# Fitting a helical minibinder to the loops of a TonB domain

How does a helix get a grip on loops made largely of glycine, proline, alanine and valine? Such a surface offers few side chains for hydrogen bonding, leaving a binder to work with small nonpolar patches, exposed backbone and the occasional arginine. That was the problem posed by a TonB C-terminal domain-containing protein from Hymenobacter coccineus.

The target sequence was: MGRVAGVAVVPTAPAETATAAQRLAFTVPPNSAVVGAMPAGPTLAPAPVGGLGPLRDQLRREAAEFVPEDAPLKGSVRVRFTVGSDGKFSNLKVVRGLRADYDAEALRLVCEGPSWVPGVAGGRRAALPVELDVVF

The starting binder, 75 residues long, was: MESREERIKRIKREIEIRYRKMLKWNEEFYRLFLEDLREVGGDSAMRKAYTERFLEFVKENLKRFMKYVEEKKKQ

Computed backbone of the complex, before any changes:
């Protein structure tokens, strides 16, 4: 469901918006003098296959099923990782923990979660960091 | 000192240049998107993910352009 922030204010459906955006993107008169130098365009963060919404829903369900080793806690674990330009994870770590057992579970859930598509910087696939909260 | 008519012409030209830059960024990113789809092949979940990425890029560019226009209208 990766909802773009501006889609809710657009009068057309997402598919129709995509078609309109494609027309807008490619309705360009010939010009050679305006070719810009790098970097081009906005930076986009890496995205999980299936979208952030479904990922957060999945993480909440799985976190709710976790049986801790000691007294239960409520809270969240923030994990950070880099999605490489090839889509592979690196540097997966906890940057704000709750307790060692919860921290280990959060890392497991992210590691065993969906694939990610690389982020974009300078008009190219780029290795970019992601932070996620796993809510218990 | 810039007259009102000269200011309006300058602002319109600046908006046109920014619009063309947005189109160029979209075109360059569309080429990347086609390469991504070719590499992914028939994996429908990955194809959908890359399609959503392309839509996000175009929408973000449009949003930034609209904000630029709004700021120029305040001048």
């Amino acid at each position: 469901m990766g909802r773009v922030a501006g889609v809710a204010v657009v009068p057309t459906a997402p598919a129709e918006t995509a078609t309109a955006a494609q027309r807008l993107a490619f309705t360009v008169p010939p010009n050679s003098a305006v070719v810009g130098a790098m970097p081009a365009g906005p930076t986009l963060a890496p995205a999980p296959v299936g979208g952030l919404g479904p990922l957060r829903d999945q993480l909440r369900r799985e976190a709710a099923e976790f049986v801790p080793e000691d007294a239960p806690l409520k809270g969240s674990v923030r994990v950070r990782f880099t999605v490489g330009s090839d889509g592979k994870f690196s540097n997966l770590k906890v940057v704000r923990g709750l307790r060692a057992d919860y921290d280990a579970e959060a890392l497991r859930l992210v590691c065993e979660g969906p694939s990610w598509v690389p982020g974009v910087a300078g008009g190219r696939r780029a290795a970019l960091p992601v932070e996620l909260d796993v809510v218990f | 000192m810039e007259s009102r008519e000269e200011r309006i012409k300058r602002i319109k030209r600046e908006i046109e240049i920014r619009y063309r830059k947005m189109l160029k960024w979209n075109e360059e990113f569309y080429r990347l998107f086609l390469e991504d789809l070719r590499e992914v092949g028939g994996d429908s979940a990955m194809r959908k993910a890359y399609t959503e990425r392309f839509l996000e890029f175009v929408k973000e560019n449009l949003k930034r352009f609209m904000k630029y226009v709004e700021e120029k209208k305040k001048q």

Every structure and every effect on binding described here came from computational prediction, and none was measured.

In the starting model, the binder's first helix laid W25 against target A40 and G41, F29 against V120 and L32 against R124, while its D36 and E39 formed salt bridges with target R125. The second helix ran along target P42, L44, V49, V117 and P118. Each mutant was built on the incumbent, the leading design at that moment, and compared with it.

## R64S

R64S outperformed the starting design in silico and became the incumbent. On the second helix, the long arginine had leaned on target P42, whereas serine made no lasting contact. The binder resettled, bringing its L32 to target R125, M46 to V49 and F57 to V120. The benefit probably came from that new seating rather than from any interaction of the serine itself.

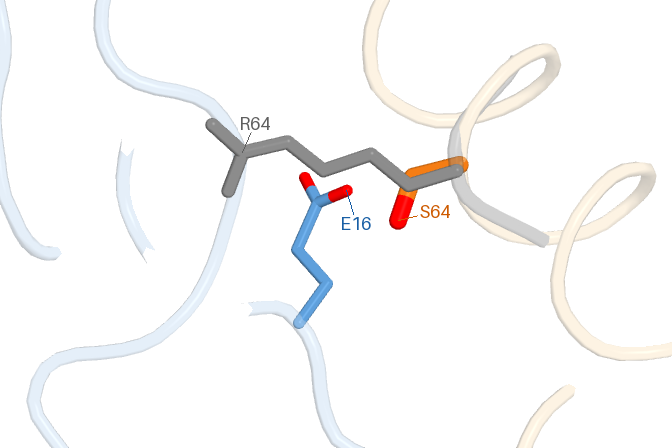
R64S near target E16, with the old binder overlaid on the new pose; in close-ups the old side chain is gray, the new one orange and target residues blue. Here and below, any dashes link polar atoms that lie close in one sampled model; only those that persist from model to model count as bonds in the text.

## F29Y+F57M

F29Y+F57M was expected to be a weaker binder and was set aside. Position 29 left target V120 for P42, while methionine at 57 kept L44 and V120 but lost P42. Binder E60 also came away from L44, and new contacts from K21, W25 and L32 did not compensate. An aromatic ring at 57 may suit proline better than a flexible chain does, but either replacement could have been responsible.

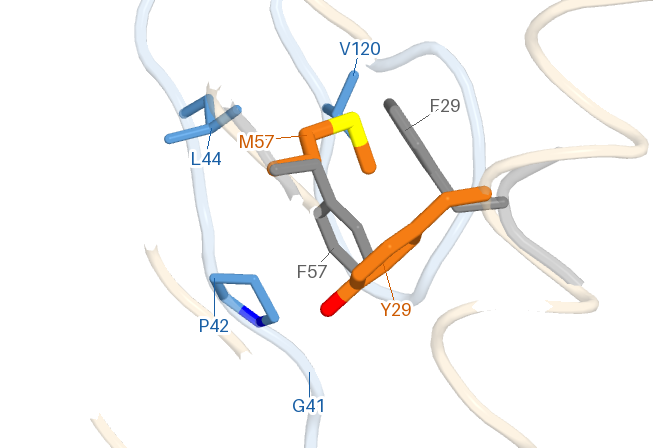
F29Y+F57M with target G41, P42, L44 and V120, the old binder overlaid on the new pose.

## F29M

On its own, F29M underperformed the incumbent in silico. Methionine met target V120 just as phenylalanine had, yet the binder adopted a different orientation. With the same nonpolar partner before and after, the local contacts did not explain the loss.

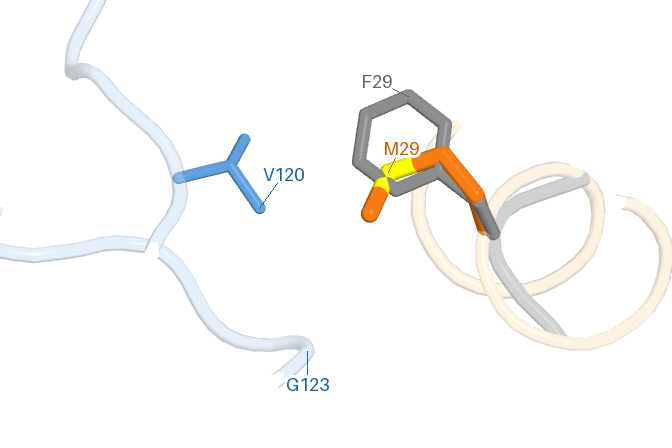
F29M with target V120 and G123, the old binder superposed on the new pose.

## N61Q

The prediction for N61Q was a weaker binder. Asparagine on the second helix had rested against target P42, and with glutamine the complex could not be modelled reliably. The amide was the same, only one methylene farther out, so the fit beside this proline may have depended on length.

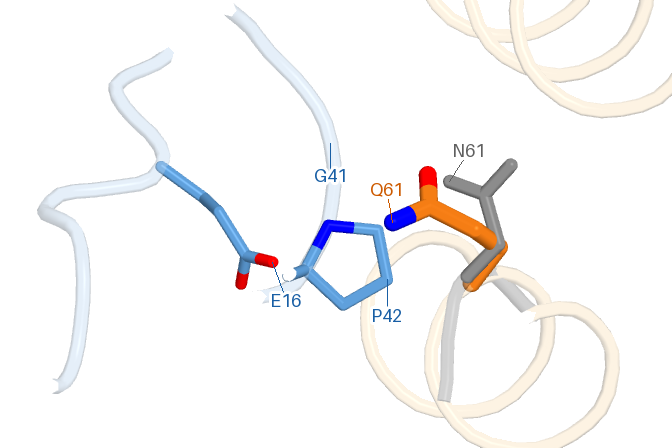
N61Q modelled onto the earlier design's pose, beside target E16, G41 and P42.

## E60D

E60D underperformed in silico, leaving the incumbent in place. Glutamate had lain against target P42 and L44, but the aspartate mutant had no dependable placement. Since the charge was unchanged, a plausible reading was that glutamate's longer stem covered nonpolar surface that aspartate could not.

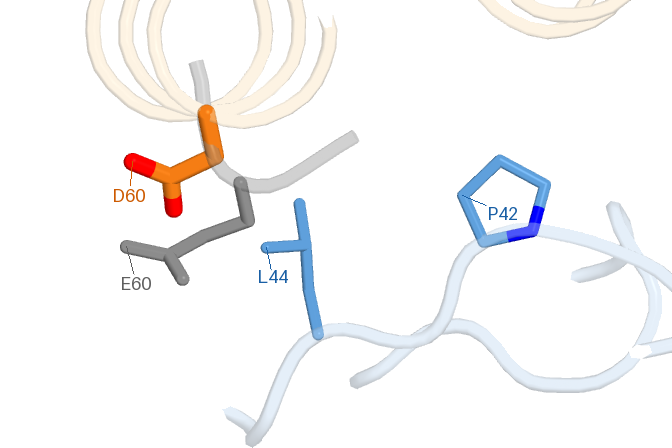
E60D beside target P42 and L44.

## Y50F+R53Q

Y50F+R53Q was expected to bind more weakly and was not kept. Phenylalanine preserved the tyrosine's contacts with target V117 and P118. Glutamine still hydrogen-bonded to the P118 backbone but lost the arginine's contact with L44, and as the binder moved, its E39 parted from target R125. Arginine's reach may have mattered, although the two replacements were not separated.

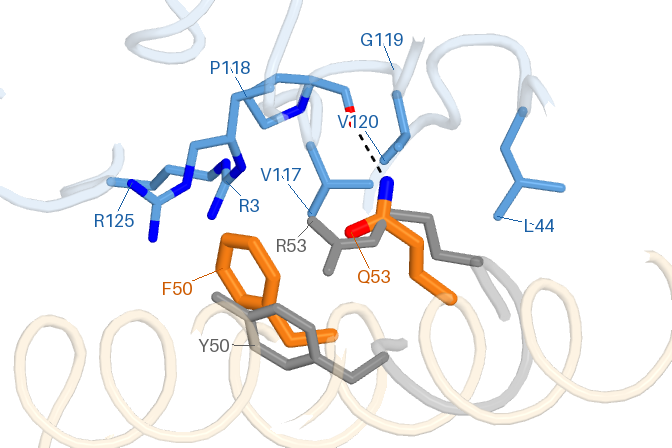
Y50F+R53Q among target R3, L44, V117, P118, G119, V120 and R125.

## W25Q

W25Q was expected to be a stronger binder, and it took over as the incumbent. The tryptophan on the first helix had pressed against target A40 and G41, while glutamine only grazed P39, A40 and G41. The binder adjusted, and its M46 drew back from target V49. Lighter contact was thus preferred, perhaps because a bulky indole fitted awkwardly against a stretch made mostly of backbone.

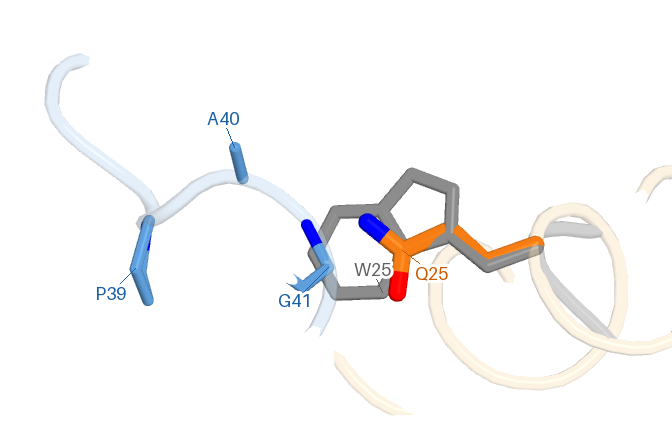
W25Q with target P39, A40 and G41, the old binder overlaid on the new pose.

## L32K

In silico, L32K underperformed the new incumbent. Leucine had lain along target R124 and R125, whose side chains have nonpolar stems. Lysine retained only R125 and brought a positive charge close to it. Repulsion was the likely cost, and it was not offset when binder M46 gained target V49 and F57 gained G123.

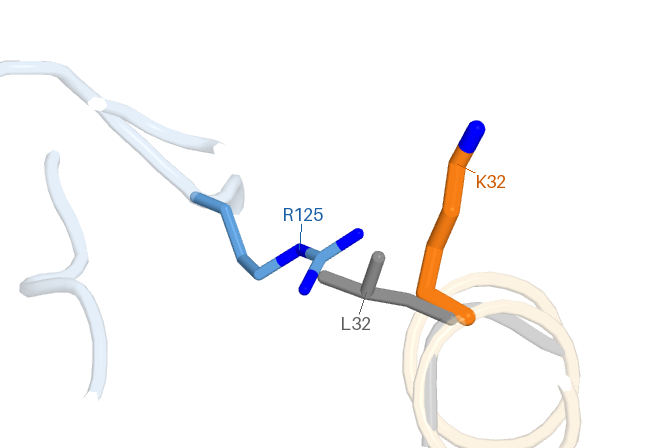
L32K beside target R125, the old binder superposed on the new pose.

## D36L

D36L was expected to be a far weaker binder. Aspartate, a helical turn from position 32, had formed a salt bridge with target R125. Leucine could not supply that charge, and the prediction no longer settled on a convincing complex. The ion pair therefore appeared to be an important anchor for the first helix.

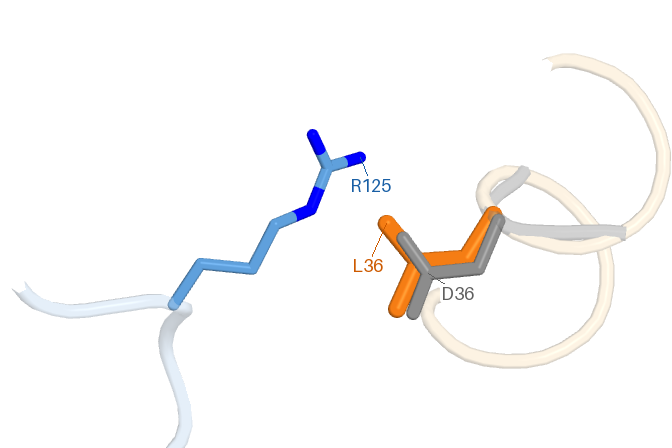
D36L modelled onto the earlier design's pose, facing target R125.

## M46A+S64Q

M46A+S64Q outperformed the incumbent in silico, and both replacements were carried forward. Methionine had only skimmed target V49, S115 and V117, whereas alanine sat against V49 in a reoriented complex. At 64, where serine had found no regular partner, glutamine touched target G41 and hydrogen-bonded to its backbone. An amide suits an exposed glycine, and alanine may have allowed a closer approach, but neither could be credited alone.

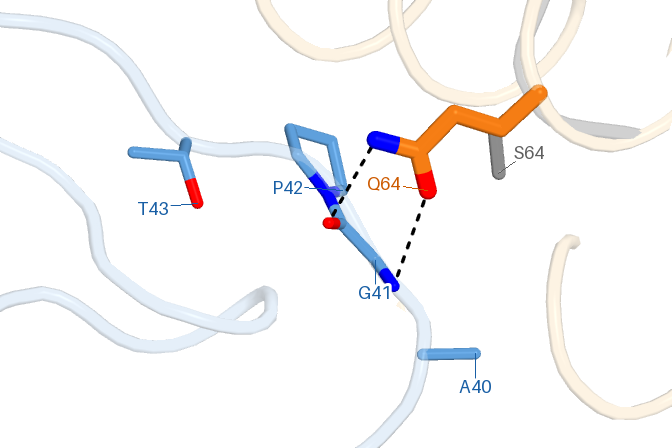
The S64Q replacement with target A40, G41, P42 and T43, the old binder overlaid on the new pose.

## E60A+N61M

E60A+N61M underperformed by a wide margin in silico. Both positions touched target P42 before and after, and binder Q64 joined them there as the complex shifted. Those contacts did not account for so large a drop. Making this pair more hydrophobic had not helped, even against a proline.

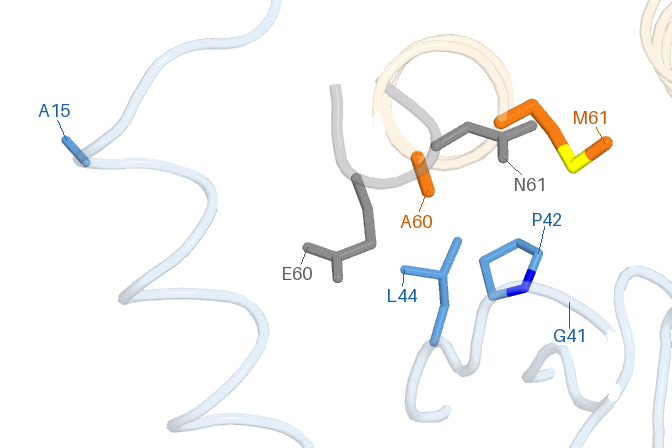
E60A+N61M with target A15, G41, P42 and L44.

## F29M+Y50H

F29M+Y50H was expected to be a stronger binder and became the incumbent. Methionine kept the phenylalanine's contact with target V120 and extended to R124 and R125. Histidine held V117 but gave up the tyrosine's contact with P118. With the binder slightly repositioned, its R18 and K21 reached target A40, and Q25 reached G123.

F29M had lost when tried alone on an earlier design. Its effect may have depended on the intervening replacements or on histidine, or histidine may have supplied the gain.

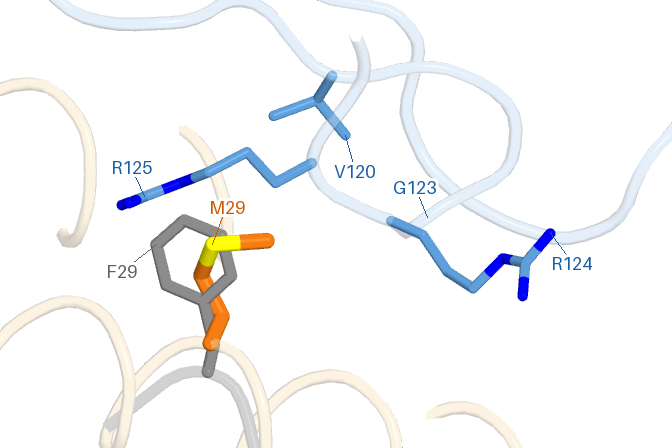
The F29M replacement with target V120, G123, R124 and R125.

## Q25W+Y68H

A much weaker binder was predicted for Q25W+Y68H. Glutamine had by now been hydrogen-bonding to the backbone of target A40 and touching G123. The restored tryptophan met G41, P42 and G123 without that bond, and binder R18 and K21 lost A40. Histidine at 68 brushed target M38 and P39, where tyrosine had made no consistent contact. The result agreed with the earlier preference for glutamine at 25, though Y68H may have contributed.

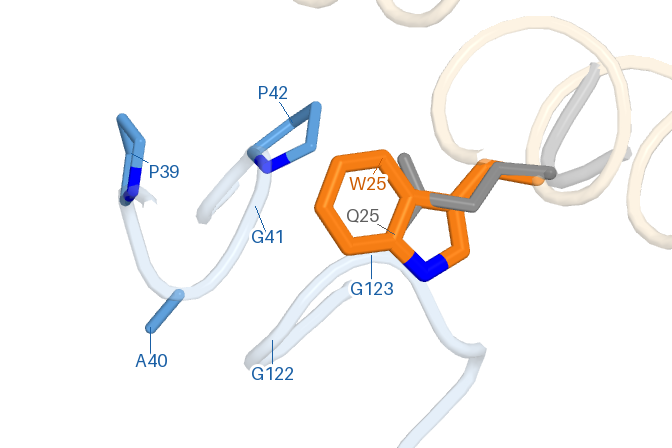
The Q25W replacement with target P39, A40, G41, P42, G122 and G123, the old binder overlaid on the new pose.

## R53A+F57L

R53A+F57L badly underperformed in silico. Arginine had contacted target L44 and V117 and hydrogen-bonded to the backbones of A45 and P118, while phenylalanine had touched P42, L44, V120 and G123. Each had thus spanned two target loops. With both made smaller, no credible complex emerged, presumably because that bridging was lost, though the share of each remained unknown.

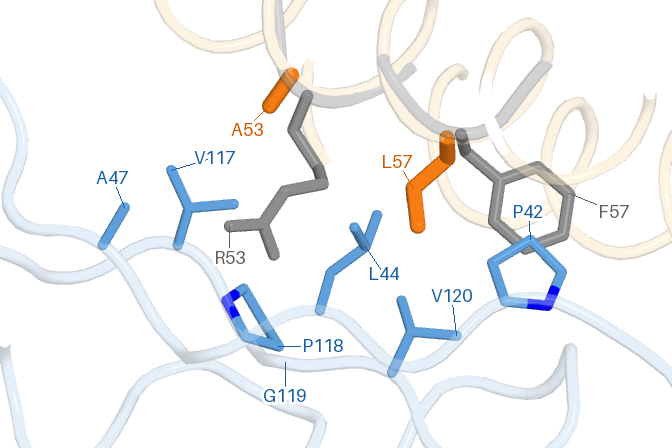
R53A+F57L modelled onto the earlier design's pose, with target P42, L44, A47, V117, P118, G119 and V120.

## E60P

E60P was expected to be a far weaker binder. Glutamate had rested on target P42, and with proline the binder could not be placed with any assurance. Proline lacks the backbone NH needed for helical hydrogen bonding, so it may have distorted the second helix as well as removing the glutamate side chain.

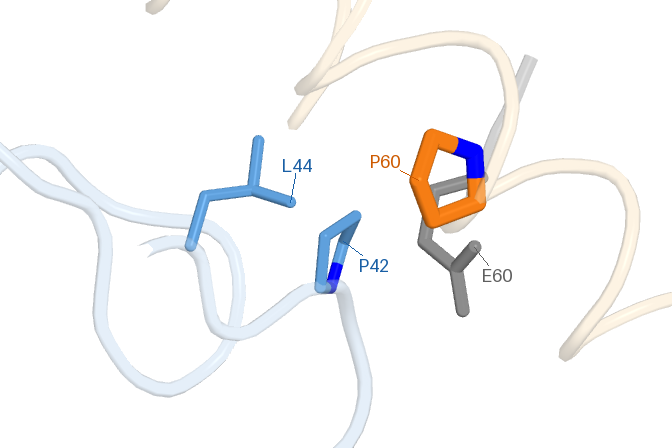
E60P modelled onto the earlier design's pose, near target P42 and L44.

## D43T+E60N

D43T+E60N also underperformed heavily in silico. D43, in the loop between the binder's helices, had no persistent target contact, while E60 had touched P42. The mutant gave no trustworthy arrangement. Every mutant that replaced E60 had fared worse, which cast suspicion on the asparagine, but an effect of threonine on the loop could not be excluded.

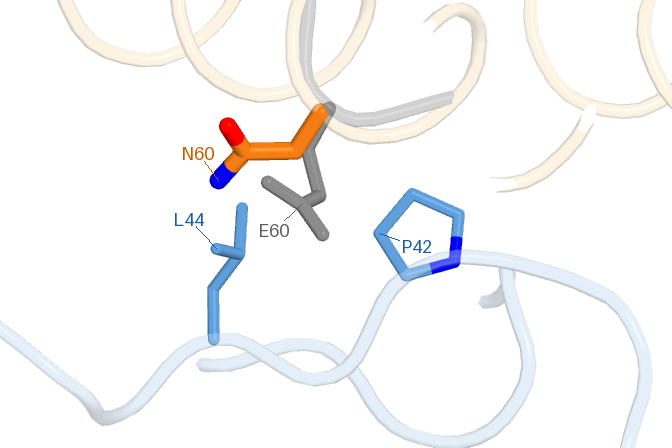
The E60N replacement modelled onto the earlier design's pose, near target P42 and L44.

## K21I

K21I performed about as well as the incumbent in silico and was not adopted. Lysine on the first helix had lain against target A40, which isoleucine only brushed. This contact seemed peripheral, with little depending on the lysine's charge.

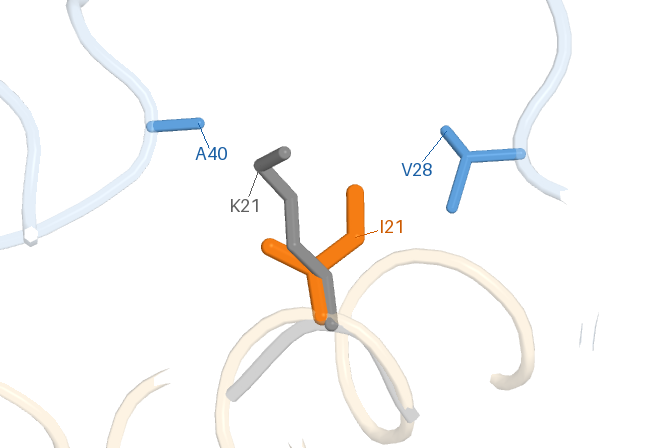
K21I with target V28 and A40, the old binder superposed on the new pose.

## What this target asked of a binder

The best design was the incumbent established by F29M+Y50H, differing from the start by W25Q+F29M+M46A+Y50H+R64Q. It was expected to be a far stronger binder than the starting design, and its interface was predicted with confidence.

Its sequence was: MESREERIKRIKREIEIRYRKMLKQNEEMYRLFLEDLREVGGDSAARKAHTERFLEFVKENLKQFMKYVEEKKKQ

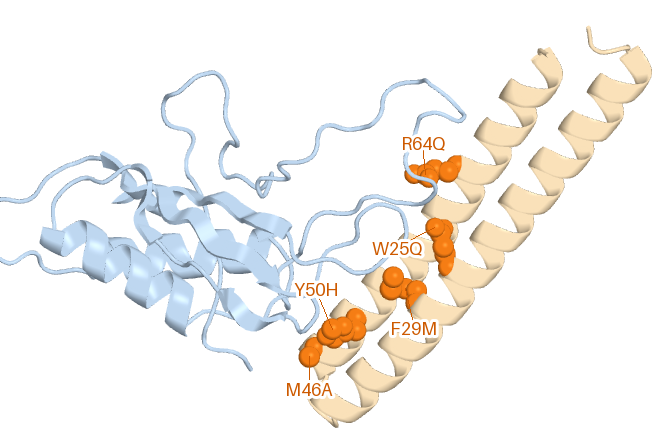
The whole final complex, with the target pale blue, the binder pale orange and the side chains that differ from the start as orange spheres.

The predictions favored a second helix that bridged the target's loops, with a long hydrogen-bond donor, R53, reaching the backbones of target A45 and P118, and an aromatic F57 lying among P42, L44 and V120. Beside target P42, they preferred binder E60 and N61 to every alternative tried. On the first helix, they favored an acid at 36 paired with target R125 and an uncharged, nonpolar leucine at 32 alongside it.

At the target's A40 and G41, the models favored glutamines at binder positions 25 and 64, whose amides could bond to exposed backbone. A small A46 against target V49, M29 against V120 and the arginines, and H50 against V117 completed the favored arrangement, although the gains at these positions and at Q64 came only from paired replacements.

The changes to avoid, by these predictions, were a bulky tryptophan at 25, a positive charge at 32, loss of the acid at 36, smaller side chains at 53 and 57 together, and even conservative changes of length at 60 and 61.